A binder to this bacterial STAS domain-containing protein faces a mixed chemical problem. The largely helical site sets hydrophobic side chains beside charged and hydroxyl-bearing ones, so covering its nonpolar surface risks depriving polar groups of water. The binder is an antibody Fv, numbered sequentially along each chain. Its residues are labelled heavy or light, and unlabelled residues belong to the target.

Target: MTSTSLEHEDLREDLRRIRLGGRLDMVGVGEIELRFTSLAASKPMRVLVDLTGVSFLASVGLRCIIHSARAQEQKGGRMALLVGDNTLVRSTLETVGVSDIIPVCSDEASAIDALSG

Starting design: VH: QVQLVQSGAEVKKPGSSVKVSCKASGGTYGNDFRGWVRQAPGQGLEWVGSVLLKTGEANYARKFQGRVTITADKSSNIAYMELTSLRFEDTAVYYCARPSDELWDDWNILYRFVLAVWGQGTTVTVSS VL: QSALTQPPSASGSPGQSVTISCTGTYNDIEQIEDVSWYQQHAGKVPKLMIFEVNKRPSGVPDRFSGSKSGNTASLTVSGLQAEDEADYYCSSFLLNPARYVFGGGTKLTVL

Predicted complex (target, then binder):
């Protein structure tokens, strides 16, 4: 059973990449939610959330991401999602219509471009 | 006050097809999800599939994959469910349903999948 | 095959409280993250009573409440009235893949 992981890197002073891995279900979100919220939404930033390593995305995980995206938007920052070739996560996000509120991108360069606004 | 009005009852022979319509009247937002749920006589509720009117993207329950097609006409605010190769066990009341405008919020996109408003139902009887 | 298990029946006397359970399968705890409850009187269309586990849409009395614990969601009907006699279904919208599941339903009898 792979554990849920969270890593981050500030690529620039105003640009942060947060990489999530494993299962974003009730247990996994419970392990990382406080850190994720602090990194993604505590101050105005451009936040790239990398979902390429996510193996399962439950509604609690999606709500966590959306809540932080809303908070970031309210502070004048922005969030974009990187799904790469993760077809499971991409299909889920498309079916739910997440691109209506958060850019969903296939590669890091396009995600950074979507954050440039 | 959004309302869903469905097409009338149908009597069909085994092996044929049925197409049920579901028109929304009222409502103030284009974020319209239309779910289809059926109920056989004396039985529980069973999800058939759904469509997002904005994109036309449909999802189907595995049980109906290959036999059901759900479409939408955003301009007329009508969704359709077509079920083919009908069998006796397809006899049921077919409901369409959607979220209410009360729950509309750009950021709470999962509320678009809460089945708050239901059509009156369409009885489909499969009989020889 | 219902992914959500409900007791087939429940009963109570007027004024009492009744709780109806809705249990996800052992290995799919996501099933109760976003539970809705529907009431259906005989011959009528379903009516949404609870969404997102414990939220009531406008017009639903506060004697209807929802909760969850572990992999079980619950609908509690307090101050039971004769008109509460109906079938009750839990449901959930799941993301992997996007789909609805319904419980098998519980017939609530008011004694």
């Amino acid at each position: 059973m792979t554990s849920t992981s969270l890593e981050h890197e500030d690529l620039r002073e105003d640009l942060r990449r947060i990489r999530l891995g494993g299962r974003l279900d009730m247990v996994g979100v419970g392990e990382i939610e406080l850190r994720f919220t602090s990194l993604a939404a505590s101050k105005p930033m451009r936040v790239l959330v990398d979902l390429t390593g996510v193996s399962f995305l439950a509604s609690v995980g999606l709500r966590c991401i959306i809540h932080s995206a809303r908070a970031q938007e309210q502070k004048g920052g922005r969030m974009a999602l990187l799904v790469g070739d993760n077809t499971l996560v991409r299909s889920t996000l498309e079916t739910v219509g997440v691109s209506d509120i958060i850019p969903v991108c296939s590669d890091e360069a396009s995600a950074i471009d979507a954050l440039s606004g | 006050q959004v309302q869903l009005v469905q097409s009338g009852a149908e009597v069909k022979k085994p092996g044929s097809s049925v197409k049920v319509s579901c028109k929304a009247s009222g409502g103030t937002y284009g974020n319209d999800f239309r779910g289809w749920v059926r109920q056989a006589p004396g039985q529980g509720l069973e999800w058939v599939g759904s469509v997002l009117l904005k994109t036309g993207e449909a999802n189907y329950a595995r049980k109906f994959q290959g036999r059901v097609t759900i479409t939408a006409d955003k301009s007329s605010n009508i969704a359709y469910m077509e079920l083919t190769s009908l069998r006796f066990e397809d006899t049921a009341v077919y409901y369409c349903a959607r979220p209410s405008d009360e729950l509309w919020d750009d950021w709470n996109i999962l509320y678009r999948f809460v089945l708050a408003v239901w059509g009156q139902g369409t009885t489909v009887t499969v009989s020889s | 095959q219902s992914a959500l298990t409900q007791p087939p029946s429940a009963s109570g006397s007027p004024g009492q409280s009744v709780t109806i359970s809705c249990t996800g399968t052992y290995n799919d705890i996501e099933q109760i993250e976003d539970v809705s409850w529907y009431q259906q009187h005989a011959g009528k269309v379903p009516k949404l009573m609870i969404f997102e586990v414990n939220k009531r849409p406008s017009g639903v009395p506060d004697r209807f409440s929802g909760s969850k614990s572990g992999n079980t969601a619950s609908l509690t009907v307090s101050g039971l009235q004769a008109e509460d006699e109906a079938d009750y279904y839990c449901s959930s919208f799941l993301l992997n893949p996007a789909r609805y599941v319904f419980g098998g339903g519980t017939k609530l009898t008011v004694l």

Every structure and effect here is computed, and no binding was measured. Each variant is made from the best design so far and compared with it, and only improvements are carried forward.

## Variant 1: heavy 110

Heavy L110Y replaces a CDR-H3 leucine that rests against L62 and R63. Predicted binding moves neither up nor down. Tyrosine keeps R63 and trades L62 for V96, apparently an even exchange.

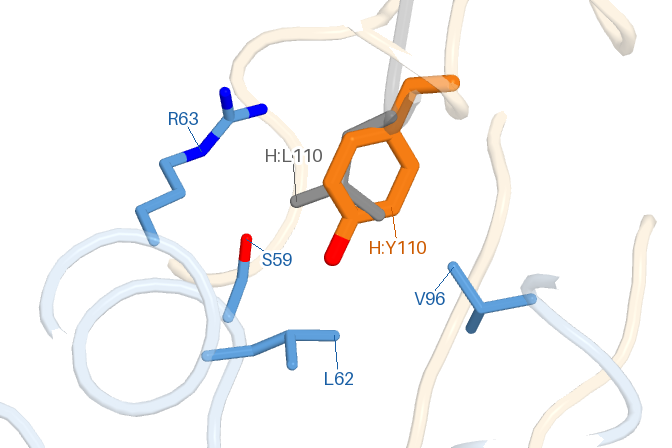
Heavy L110Y near L62, R63 and V96, with the old side chain gray, the new one orange and target residues blue. In every panel, a dashed line is a polar contact in that particular model; the text counts only contacts that most of the models share.

## Variant 2: heavy 59

Heavy N59T changes a CDR-H2 residue that only grazes T95. The computed effect on binding is neutral. Threonine is equally marginal, so probably little is at stake.

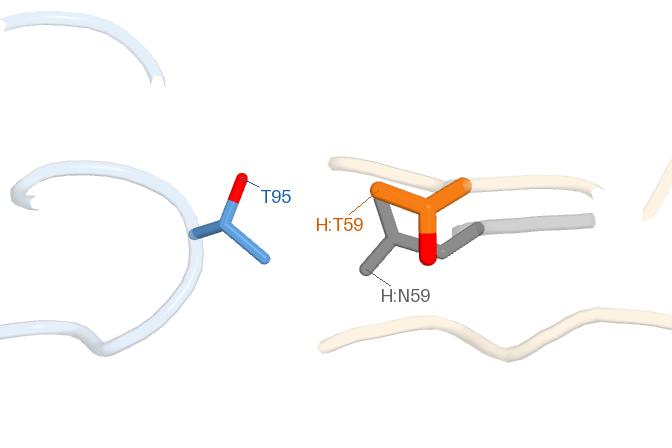
Heavy N59T beside T95.

## Variant 3: heavy 105 and 110

Heavy D105N neutralizes the salt-bridge partner of R70, while heavy L110P replaces the leucine on L62 and R63. The predicted effect is strongly negative. Neither new residue holds a contact, and heavy I109 leaves V96 and V98. Lost charge pairing and a loop distorted by proline could both contribute.

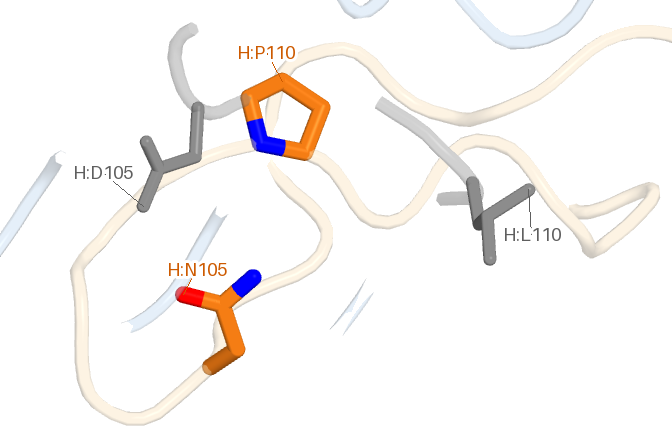
Heavy D105N and L110P, with the old binder laid onto the new pose.

## Variant 4: heavy 109 and light 30

Heavy I109Y enlarges a residue nestled among I66, V96, V98 and I101, and light E30I changes one with no stable contact. The model has this variant binding less tightly. Tyrosine reaches L62 but abandons V98 and I101. It may fit this hydrophobic cluster poorly, although the light mutation could share responsibility.

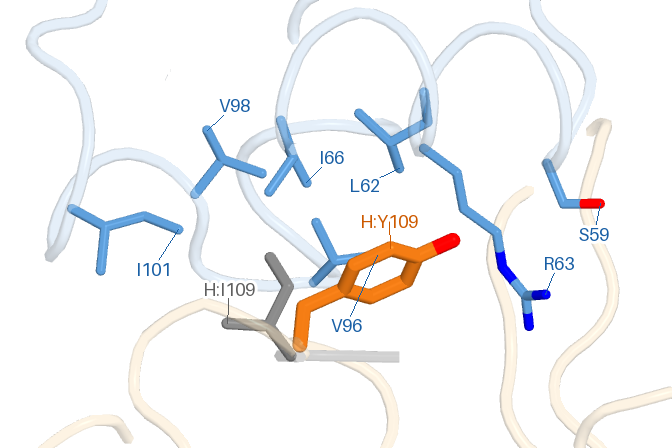
Heavy I109Y among L62, I66, V96, V98 and I101.

## Variant 5: light 33

Light E33F replaces a CDR-L1 glutamate lying against V60. It lowers predicted affinity. The ring settles on S59 and R63, polar neighbors that probably suit a carboxylate better.

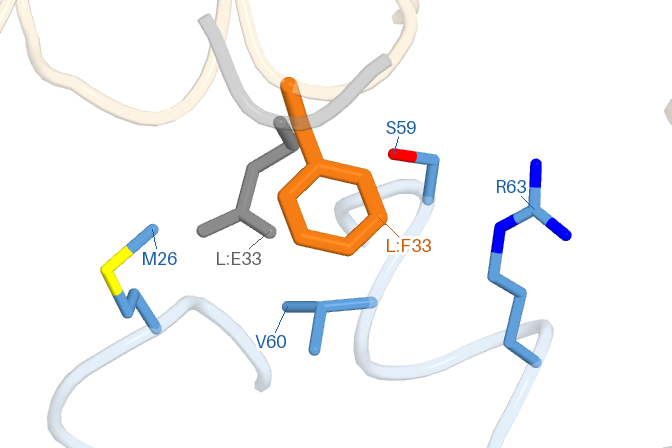
Light E33F near S59, V60 and R63.

## Variant 6: heavy 52 and light 96

Heavy L52F enlarges a residue that brushes T95. Light N96K replaces a CDR-L3 asparagine that touches F56 and hydrogen-bonds to the L57 backbone. The predicted consequence for complex formation is a loss. Phenylalanine gains V96 and G97, but lysine forfeits the hydrogen bond and brings positive charge near R23. That repulsion is plausible as a cause, though neither mutation is tested alone.

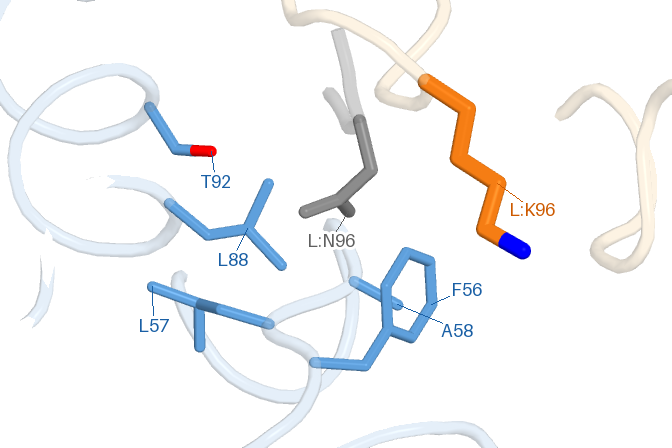
Light N96K near F56, L57 and T92.

## Variant 7: heavy 59 and 110

Heavy N59S shortens the residue grazing T95, and heavy L110V shortens the one on L62 and R63. Modelled binding moves downward. Serine remains marginal, valine makes no lasting contact, and heavy F113 slips off V96. Insufficient reach at heavy 110 seems the likelier explanation.

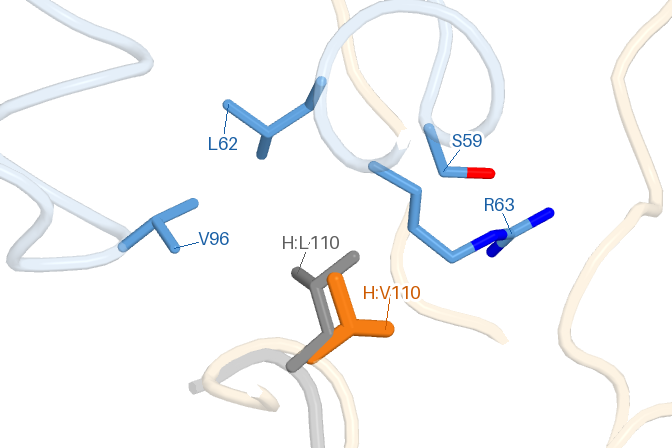
Heavy L110V near L62, R63 and V96.

## Variant 8: heavy 109 and 110

Heavy I109L reshapes the side chain on I66, V96, V98 and I101, and heavy L110P again replaces the leucine on L62 and R63. The prediction for binding is unfavorable. The new leucine misses I66, proline holds nothing, and heavy F113 loses V96. Thinner hydrophobic packing probably matters, but the cost cannot be divided between the mutations.

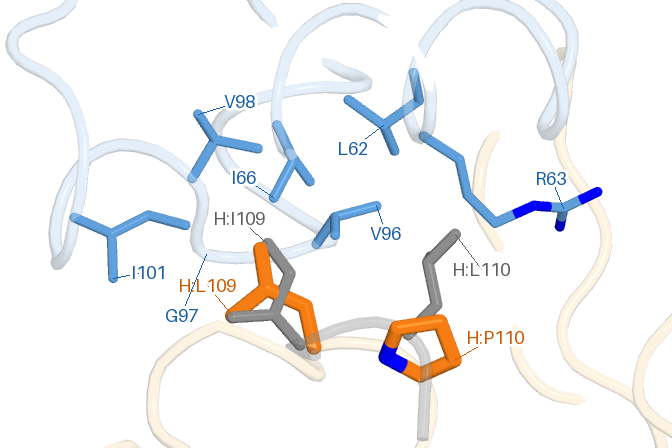
Heavy I109L and L110P near L62, I66, V96 and I101.

## Variant 9: heavy 52

Heavy L52T puts a smaller, polar side chain where leucine brushes T95. The computed effect on binding is positive, and this becomes the best design so far. Threonine has no stable target contact, so the contacts leave the gain unexplained.

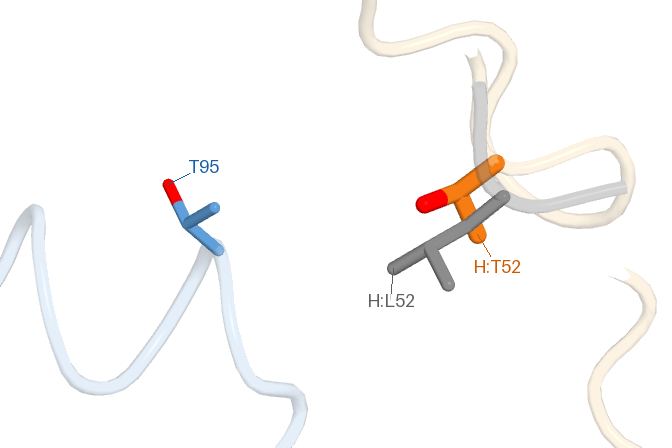
Heavy L52T near T95.

## Variant 10: heavy 111 and light 52

Heavy Y111T replaces a tyrosine that skims R63, while light E52I removes a CDR-L2 salt bridge to the same arginine. The variant is predicted to bind less tightly. Neither replacement engages the target, and heavy L110 also loses R63. Depriving that arginine of an acidic partner is a likely cost.

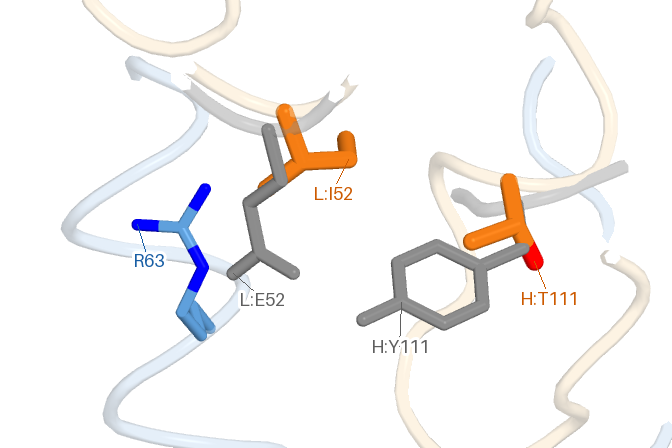
Light E52I and heavy Y111T around R63.

## Variant 11: heavy 57 and 112

Heavy E57S shortens a hydrogen-bond partner of T95, and heavy R112V removes a salt bridge to D100. Together they sharply lower predicted affinity. Both new residues lose touch with the target, and heavy L110 and F113 come off V96. The long polar side chains may have secured the neighboring hydrophobic packing.

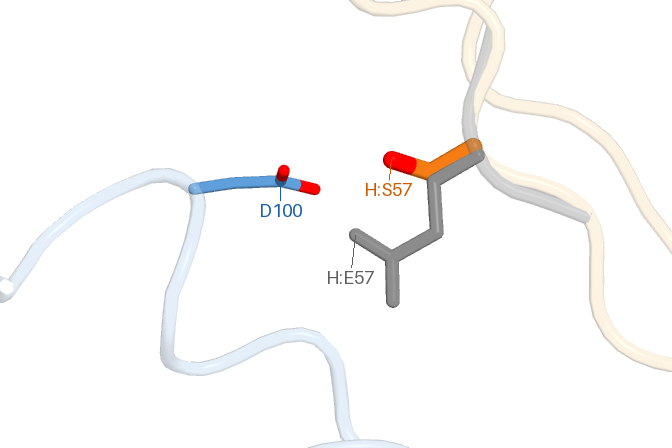
Heavy E57S with D100, the old binder laid onto the new pose.

## Variant 12: light 33 and 93

Light E33R reverses the charge of the residue against V60, and light F93D replaces a CDR-L3 ring with no steady target contact. The model predicts a large loss in complex formation. Neither new residue engages the target. Arginine may be unwelcome near R63, and aspartate may disrupt packing within the antibody.

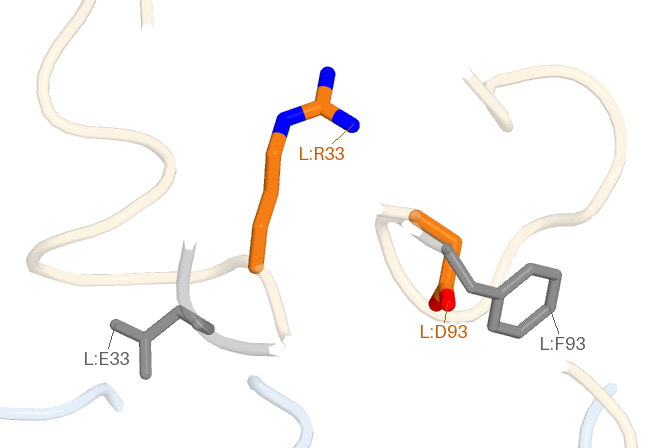
Light E33R and F93D, with the old binder laid onto the new pose.

## Variant 13: heavy 55

Heavy T55N alters a CDR-H2 residue without a stable target contact. Predicted binding stays about level. Asparagine also finds no partner, consistent with a position outside the interface.

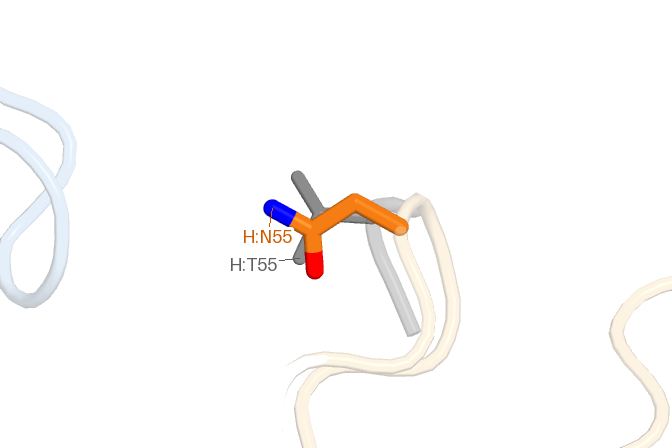
Heavy T55N, with no target residue close enough to draw.

## Variant 14: light 31 and 96

Light Q31E adds charge at a position with no steady contact. Light N96S shortens the residue touching F56 and bonded to the L57 backbone. The prediction for binding is favorable, and both mutations join heavy L52T. Serine preserves those interactions, reaches L88 and hydrogen-bonds to T92. A compact hydroxyl seems well suited here, though the glutamate, still without a contact, may contribute.

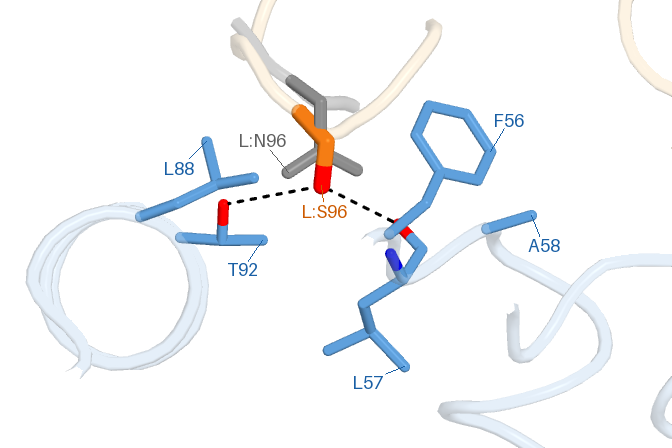
Light N96S among F56, L57, L88 and T92.

## Variant 15: heavy 57 and light 30

Heavy E57K reverses the charge of a residue that leans on and hydrogen-bonds to T95. Light E30G removes a side chain with no stable contact. The modelled effect on binding is positive, and both are kept. Lysine retains a hydrogen bond to T95 and may better complement nearby E94. Glycine makes no contact but could let CDR-L1 rearrange, so the credit remains undivided.

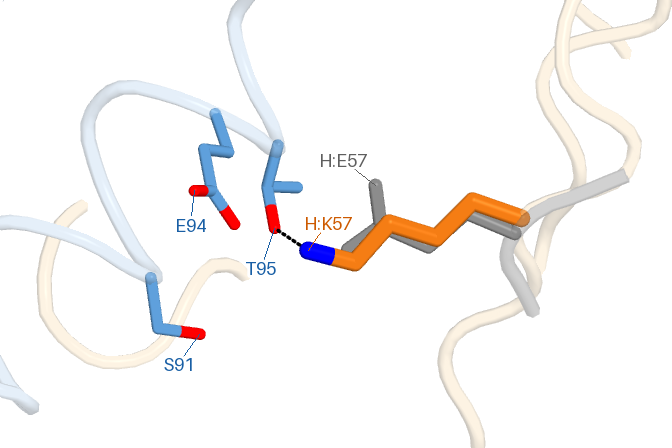
Heavy E57K near S91, E94 and T95.

## Variant 16: heavy 110 and 113

Heavy L110T replaces the leucine now resting on S59 and L62, and heavy F113Y adds a hydroxyl to the ring on V96. The variant is predicted to bind far less tightly. Threonine only skims R63. Tyrosine keeps V96 and bonds to the T95 backbone, while heavy K57 loses its bond to T95. The new hydrogen bond apparently cannot offset these losses.

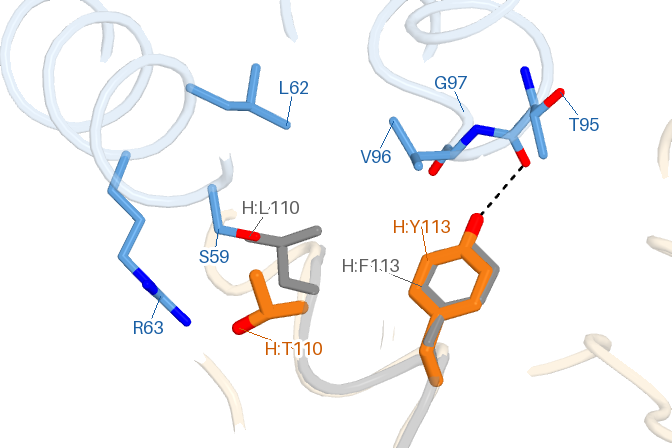
Heavy L110T and F113Y near S59, L62, T95 and V96.

## What the target asks of a binder

The overall best is variant 15, carrying heavy L52T and E57K with light E30G, Q31E and N96S. It is predicted to bind far better than the starting design, and its interface is modelled with confidence.

Final design: VH: QVQLVQSGAEVKKPGSSVKVSCKASGGTYGNDFRGWVRQAPGQGLEWVGSVTLKTGKANYARKFQGRVTITADKSSNIAYMELTSLRFEDTAVYYCARPSDELWDDWNILYRFVLAVWGQGTTVTVSS VL: QSALTQPPSASGSPGQSVTISCTGTYNDIGEIEDVSWYQQHAGKVPKLMIFEVNKRPSGVPDRFSGSKSGNTASLTVSGLQAEDEADYYCSSFLLSPARYVFGGGTKLTVL

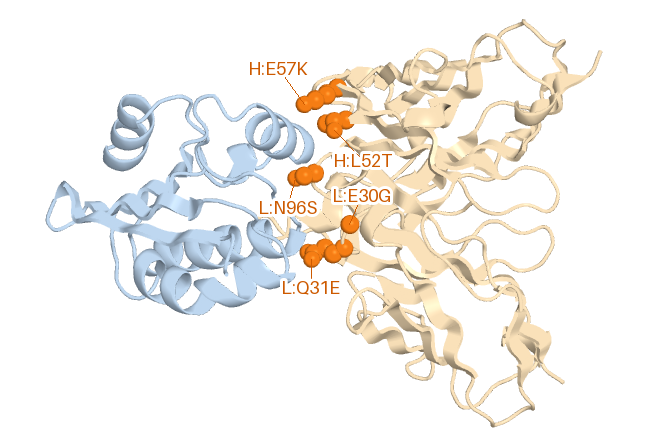
The final complex, with the target pale blue, the binder pale orange and side chains that differ from the start as orange spheres.

The predictions favor a hydrophobic center: heavy I109 among I66, V96, V98 and I101, heavy F113 on V96, and heavy L110 and light L95 against S59 and L62. Heavy W107 covers A69, R70, E73 and I101, although neither it nor light L95 was varied. Heavy 110 seems to need reach, accepting leucine or tyrosine.

Around this center, the model favors complementary charges: heavy D105 for R70, light D34 and E52 for R63, and heavy R112 for D100. Hydrogen bonds complete the rim, from heavy K57 to T95, light E33 to S59, and light S96 to T92 and the L57 backbone. Light E31 now bonds to the M26 backbone, despite the like charge of nearby D25. Heavy 52 does better with threonine than leucine.

The predictions argue against phenylalanine at light 33. On the weaker evidence of paired mutations, they also discourage removing the salt bridges, positive charge at light 33 or 96, acid at light 93, tyrosine at heavy 109, and proline or short branched side chains at heavy 110.